The target was a DUF3168 domain-containing protein from Mesorhizobium.

Target sequence: MPGYEDRREAILVRLYELMQTVDASFDPKRNVSELPDTARYVVLLDGAEHSVGTIPGRRSASEPPPQLIEMTPEVQFRVATKVKDATNVGTTLNLLRSQLIGIVLTDPTLLALTGRGQSAHYEGAQPATAQGRSTEGGIGVAFTITYLLRPGRAAA

Starting binder sequence: DFTRREKLELFRSIMRNKRRRVRAIRRRGRRRRGGAEARREERALRRRTRYAYSPYLTPAEIEEFSAL

In silico complex, binder last:
């Protein structure tokens, strides 16, 4: 198939790499909805994307205008534990959040994939809901990332 | 670099898309009890809309185009 530049997967792969650098004790996962109760996980949720605008330029039947794509990925840190120290878990999760934000928003490789090298933003964080019998702590960290979709002329 | 005309076209394209998404959010909010979630979604969408055009426009251009 003739290719065009598809930045969505490259962005998600880079996020997956970056989240692993925060704390090696967390096992990396992608797009999983259920986690074991007794483990430490960091999960990338790819999230939805939307076309949010058209970049002006030459228009023809074979050269459609580029589209600005908005991604909303989320990274979740999860700790399943029966330990009594719930304060330490909260402190740990908030530190992981802070480190992830700093890494993601400053990574040159990730930023180079985004619109004008500038379009990665922190959206917010929220507790990850625990399920099961054990005490669980978690935090989801949400980002907004935009990139240009440039479907070129179909390869001859 | 984009010309002023191209920047205005970009801004208008993004704003048309935002208006469409706001209408969808409000429609879903009317079908569910409580509008608080819909209002939060709309605020988040308005924030993300600024992220979409900010790499391409100066603050002065954004102010000018918003007033048109």
């Amino acid at each position: 198939m003739p290719g065009y530049e598809d930045r969505r997967e490259a962005i998600l792969v880079r996020l997956y790499e970056l989240m692993q650098t925060v704390d090696a004790s967390f096992d990396p996962k992608r797009n999983v909805s259920e986690l074991p109760d007794t483990a430490r996980y960091v999960v990338l949720l790819d999230g939805a994307e939307h076309s949010v605008g058209t970049i002006p330029g030459r228009r023809s039947a074979s050269e459609p205008p580029p589209q600005l794509i908005e991604m909303t990925p989320e990274v979740q840190f999860r700790v399943a534990t029966k330990v009594k120290d719930a304060t330490n878990v909260g402190t740990t999760l908030n530190l992981l959040r802070s480190q992830l934000i700093g890494i993601v928003l400053t990574d040159p490789t990730l930023l180079a994939l985004t619109g004008r090298g500038q379009s990665a933003h922190y959206e917010g964080a929220q507790p990850a809901t625990a399920q099961g019998r054990s005490t669980e702590g978690g935090i989801g960290v949400a980002f907004t990332i935009t990139y240009l979709l440039r479907p070129g002329r179909a390869a001859a | 670099d984009f010309t002023r005309r191209e920047k205005l076209e970009l801004f208008r394209s993004i704003m048309r898309n935002k208006r469409r998404r706001v209408r969808a959010i409000r429609r879903r909010g009317r079908r569910r009890r409580g509008g608080a979630e819909a209002r939060r979604e709309e605020r988040a969408l308005r924030r993300r809309t600024r992220y979409a055009y900010s790499p391409y426009l100066t603050p002065a251009e954004i102010e000018e185009f918003s007033a048109l």

All structures and binding outcomes described here were computed, and none was measured experimentally.

## Step 1

The binder mutations F2Y/I14F/R21Y were predicted to weaken binding greatly relative to the starting design. Originally, loop residue F2 lay against target I55, while on helix 1, I14 grazed target V52, G53 and L68, and R21 rested on target H50 and formed a salt bridge with E70. The variant could not be placed reliably on the target, so its contacts were unknown, and the starting design remained the running best.

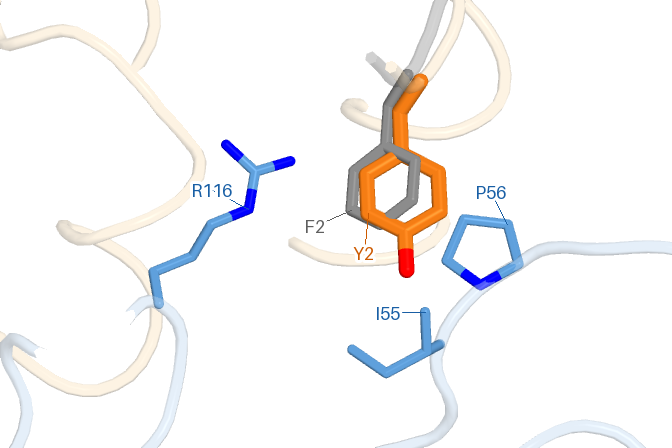
F2Y overlaid on the earlier pose near target I55, P56 and R116, with the old side chain in gray, the new one in orange and target residues in blue. The close-ups each come from a single predicted structure, whose polar contacts are dashed; the text follows the consensus of the predictions, so the two can differ.

## Step 2

G29A/Y51R/E63A was strongly disfavored by the calculation and was discarded. Of the three binder residues, only Y51 on helix 2 had made steady contact, lying against H121 and T144 on the target strands. Arginine replaced its ring with a flexible, charged chain, but without a dependable model of the complex, this could not be separated from indirect effects of the alanines.

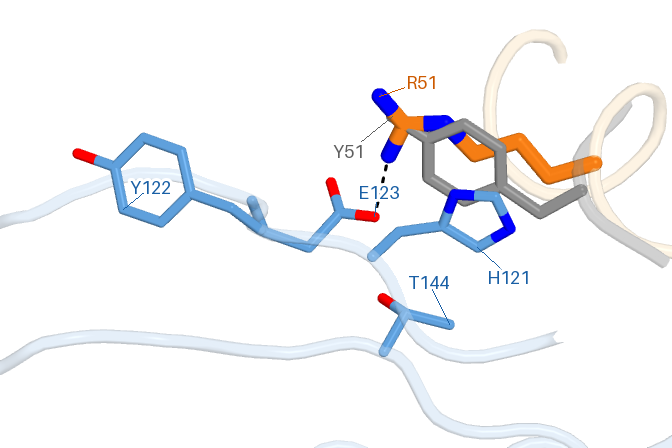
Binder Y51R beside target H121, Y122, E123 and T144.

## Step 3

N17T/R21Y/Y51S was expected to reduce affinity sharply and was not kept. Binder N17 had touched target V52, next to the contact between binder R21 and target H50. Threonine is shorter and less suited to a helix, and serine probably could not span target H121 and T144 as Y51 had. No well-defined pose emerged to test either explanation.

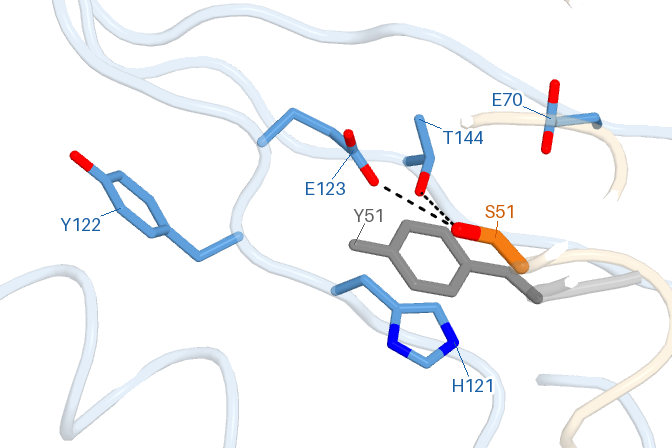
Binder Y51S with target E70, H121, E123 and T144.

## Step 4

I14R/N17R/A52S was predicted to be highly deleterious, leaving the running best unchanged. Binder N17 had leaned on target V52, and binder I14 and A52 had both lightly brushed target V52 and L68. Two charges and a hydroxyl may have been poorly suited to this nonpolar patch, although the variant's placement was too uncertain to show it.

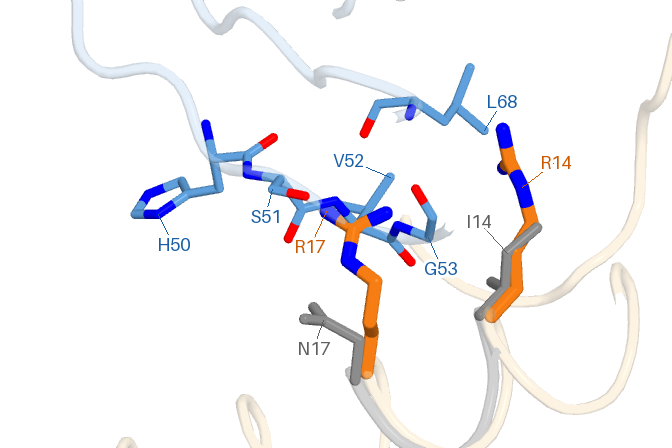
Binder N17R and I14R superimposed on the earlier pose, near target H50, S51, V52, G53 and L68.

## Step 5

For E9N/S13G/I14M, binding was predicted to diminish markedly, and the set was dropped. Binder S13 had hydrogen-bonded to the backbone of target T54, whereas binder E9 and I14 had made only marginal contacts. Glycine lacks the serine hydroxyl and tends to loosen helices, which offered a plausible but untested reason why no reliable complex was obtained.

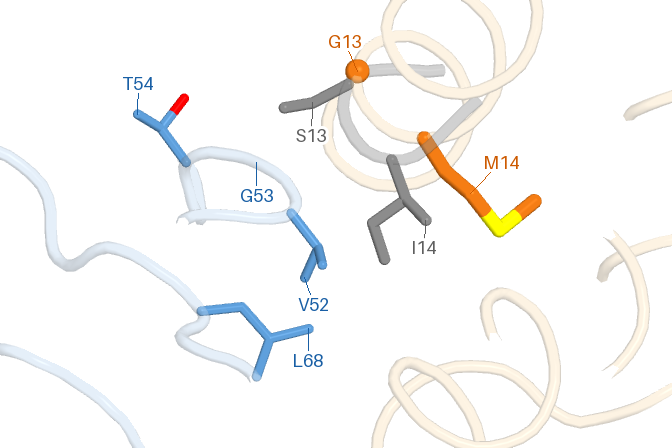
Binder I14M and S13G alongside target V52, G53, T54 and L68.

## Step 6

I14F/R21Y was heavily disfavored by the calculation and was set aside. It repeated step 1 without F2Y and again lacked a credible binding mode, so F2Y was not needed for that loss. The pair added bulk near target V52 and removed the salt bridge from binder R21 to target E70, but neither effect was isolated.

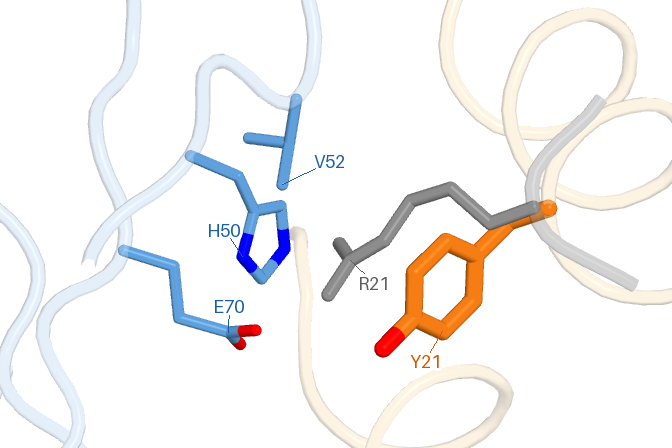
Binder R21Y next to target H50, V52 and E70.

## Step 7

D1Y/P55E/Y56S was predicted to weaken binding severely and was not carried forward. Binder P55 and Y56 had rested against R116 in a target loop, with Y56 also reaching target L68, while binder D1 scarcely met R116. Glutamate could in principle pair with that arginine, but no trustworthy pose supported this. Loss of the Y56 ring may have removed useful packing.

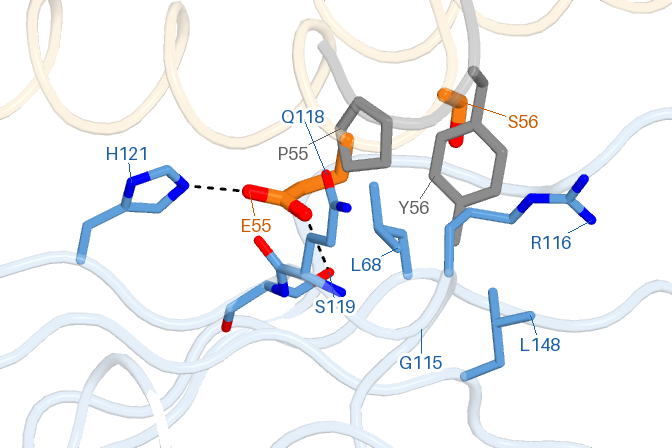
Binder P55E and Y56S near target L68, G115, R116 and L148.

## Step 8

With E6Y/S13H/Y51S, affinity was expected to fall substantially, so the starting design was retained. The mutations disturbed contacts on two binder helices: E6 with target P56, S13 with the target T54 backbone, and Y51 with target H121 and T144. Their replacements' contacts could not be assigned. Y51S was shared with step 3, suggesting that serine was too small there, although it was never tested alone.

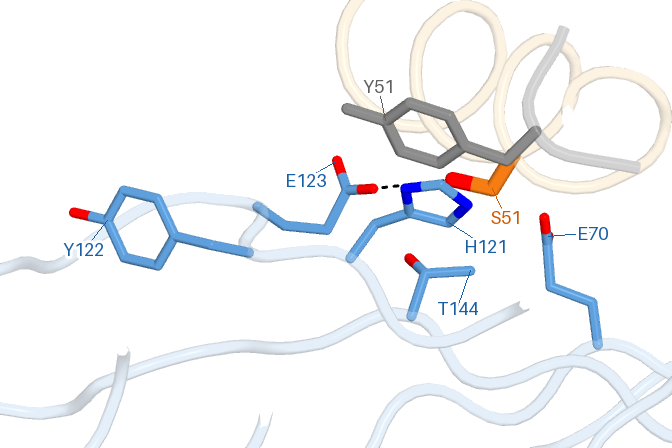
Binder Y51S shown among target E70, H121, Y122, E123 and T144.

## Step 9

S13Y/I14L/R48H was predicted to be strongly deleterious and was rejected. Binder R48 had lain across target E70, E123 and T144, forming a salt bridge with E70. Histidine, shorter and mostly uncharged, was unlikely to reproduce this, and tyrosine may have been too large where binder S13 approached the target backbone. Both remained inferences, since the variant had no settled position.

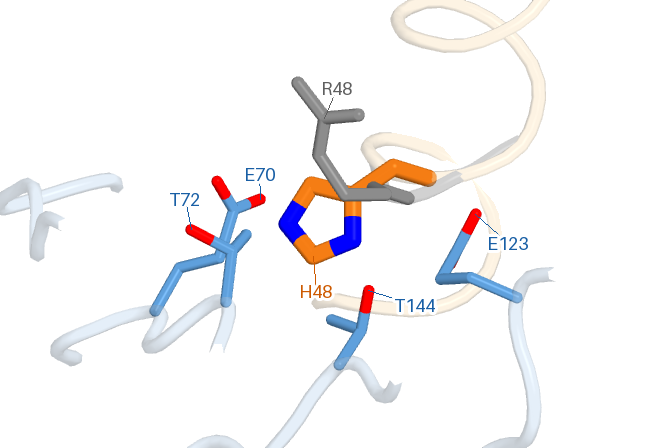
Binder R48H laid over the earlier pose, with target E70, T72, E123 and T144.

## Step 10

L10F/Y51F/Y56F was predicted to diminish binding greatly and was not adopted. Binder L10 had contacted target I55, and the two tyrosines had covered target H121, T144, L68 and R116. Both rings were preserved, yet the complex could not be modelled with confidence. Neither hydroxyl had an identified hydrogen bond to the target, so the contacts did not explain the result.

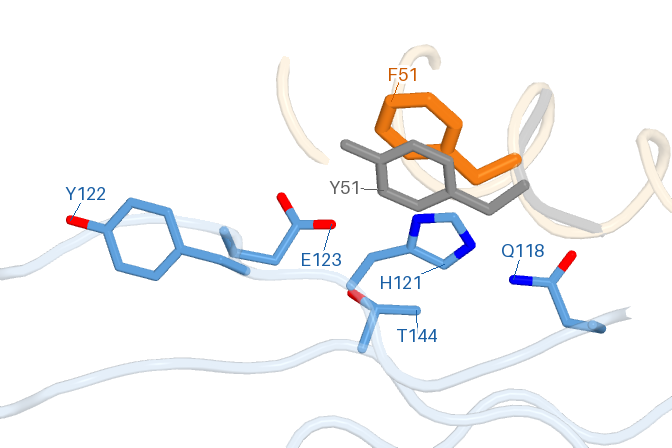
Binder Y51F beside target Q118, H121, E123 and T144.

## Step 11

I14F/P55M was expected to reduce affinity by a wide margin, and the starting design remained the running best. The mutations placed larger nonpolar side chains where binder I14 had skimmed target V52, G53 and L68 and binder P55 had met target R116. No convincing pose resulted, suggesting that added hydrophobic surface at these positions was insufficient in this background.

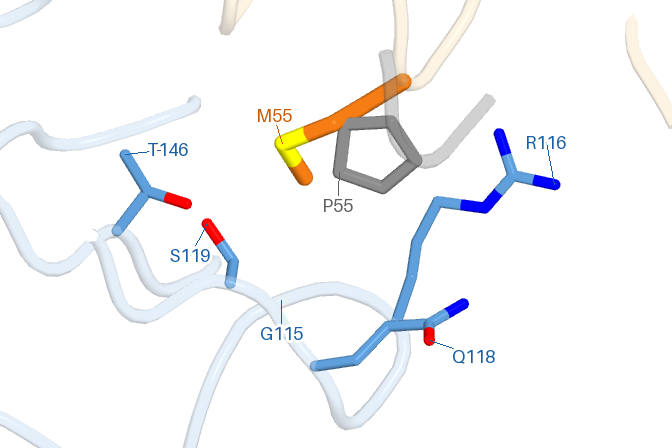
Binder P55M near target G115, R116, Q118, S119 and T146.

## Step 12

E6W/R21K/Y56E was strongly disfavored by the calculation and went no further. Tryptophan added bulk where binder E6 had met target P56, and lysine kept the charge of binder R21 but lost the flat group suited to lying on target H50. Glutamate at binder position 56 put a charge where a ring had covered nonpolar target L68. With the pose unresolved, any of these could have contributed.

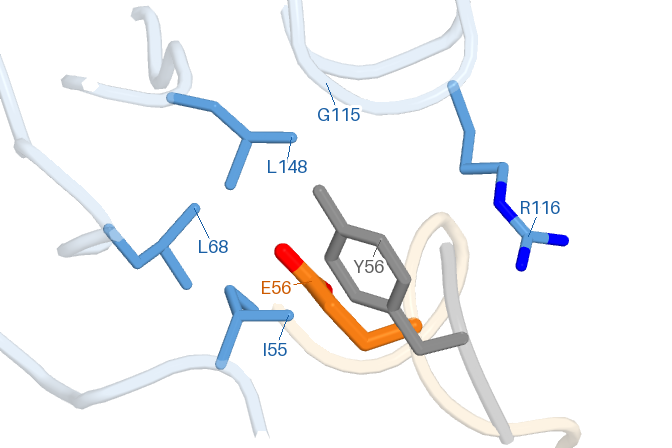
Binder Y56E mapped onto the earlier pose, near target I55, L68, R116 and L148.

## Step 13

I14F/Y51R/P55M was predicted to strengthen binding and became the running best. Where binder I14 had made only glancing contact, F14 packed against target V52, G53, I55 and L68, a broad ring matching a nonpolar surface. Binder R51 kept the contact with target H121, gave up T144 and added a salt bridge to E123. Binder M55 hydrogen-bonded through backbone to target R116, where proline had simply packed. Elsewhere, binder F2 gained target P56, binder Y56 shifted from target L68 to I55, and binder L10 lost target I55.

Only Y51R distinguished this variant from step 11, so arginine made the difference in that background. It had also been part of the disfavored set in step 2, however, which suggested that the salt bridge and the new packing depended on one another.

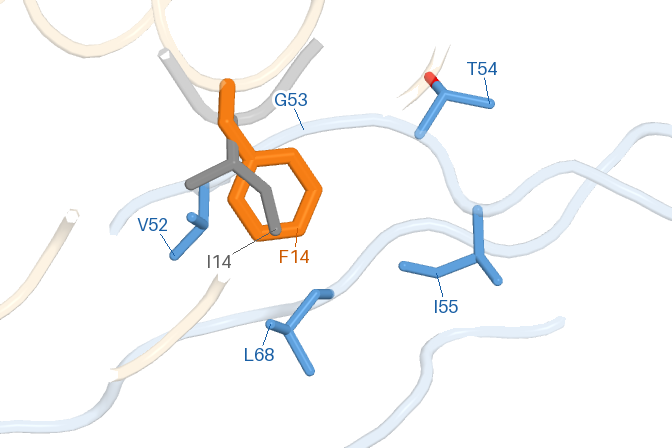
Binder I14F with target V52, G53, T54, I55 and L68.

## Step 14

Added to the new running best, K18F/Y53L was predicted to be beneficial, and both mutations were carried forward. Neither binder position, 18 on helix 1 or 53 on helix 2, touched the target consistently before or after. The contacts therefore did not account for the gain, which may have reflected the binder's own folding.

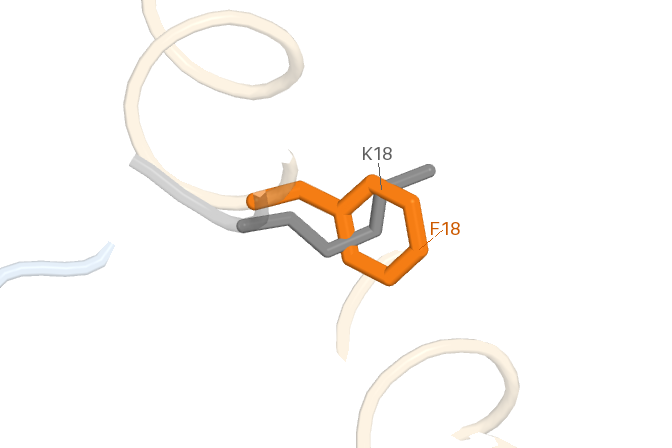
Binder K18F, with no target residue near enough to be drawn.

## Step 15

R47Y/R51L/Y56I was predicted to weaken binding drastically, so the step 14 design stayed the running best. Binder R47 and R51 had each formed a salt bridge with target E123, and binder Y56 had lain against target I55 and R116. The variant could not be positioned reliably. Removing both positive partners of target E123 was a likely cause, though loss of the Y56 ring may also have mattered.

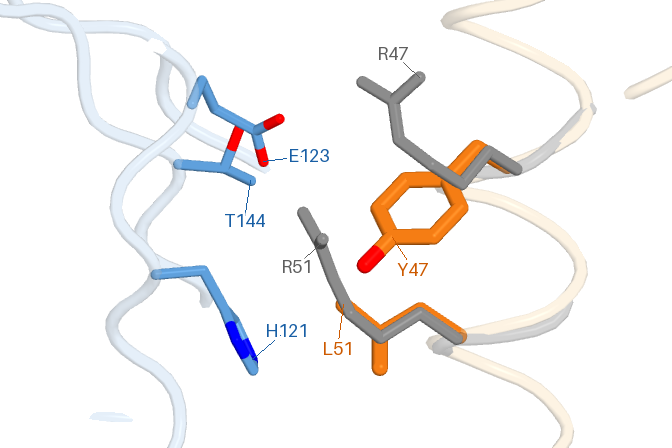
Binder R51L and R47Y overlaid on the earlier pose, beside target H121, E123 and T144.

## Step 16

R21Y/A24E/G34A was expected to enhance affinity and gave the new running best. Binder Y21 stayed against target H50, a suitable partner for an aromatic ring, and exchanged the salt bridge with target E70 for a hydrogen bond to the backbone of target S51. Binder positions 24 and 34 made no stable target contact in either design, but might have contributed indirectly.

R21Y had appeared in the disfavored sets of steps 1, 3 and 6. Its value thus seemed to depend on context, perhaps because the salt bridge became dispensable once the interface was better anchored elsewhere.

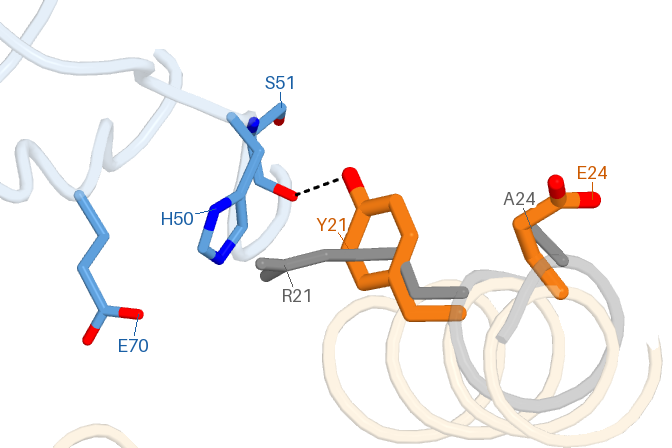
Binder R21Y and A24E with target H50, S51 and E70.

## Final design and interface preferences

The step 16 design was the overall best and was predicted to bind far more strongly than the starting design. It carried I14F/K18F/R21Y/A24E/G34A/Y51R/Y53L/P55M.

Final binder sequence: DFTRREKLELFRSFMRNFRRYVREIRRRGRRRRAGAEARREERALRRRTRRALSMYLTPAEIEEFSAL

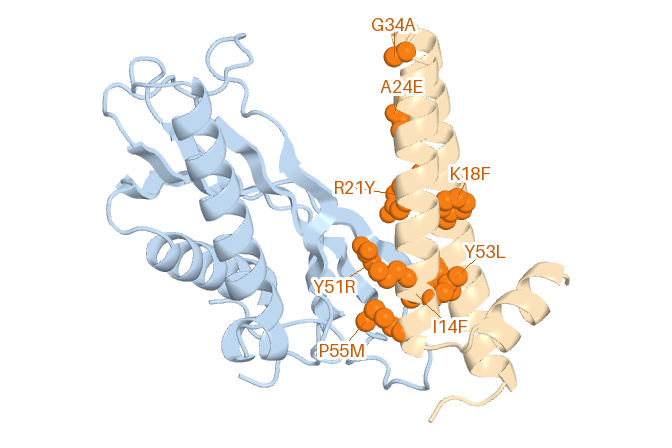
The whole final complex, with the target in pale blue, the binder in pale orange and side chains differing from the start as orange spheres.

On binder helix 1, the predictions favored aromatic packing combined with small polar side chains facing the target backbone. Binder F14 covered target V52, G53, I55 and L68, and binder Y21 lay on target H50. Binder S13 hydrogen-bonded to the target backbone at T54, N17 at S51 and V52, and Y21 at S51. Binder F2, E6 and L10 gathered around target P56.

On helix 2, they favored arginines opposite the target's acidic residues, with binder R47 and R51 paired with E123 and binder R48 with E70. Larger uncharged side chains completed the modelled interface, binder M55 against target L68, G115 and R116, and binder Y56 against target I55 and R116.

The predictions disfavored sets that removed those arginines, brought charge to the target V52/L68 patch, or replaced binder S13 or Y56. Because mutations were always made in groups, these preferences applied to combinations: binder F14, Y21, R51 and M55 each occurred in both favored and disfavored designs.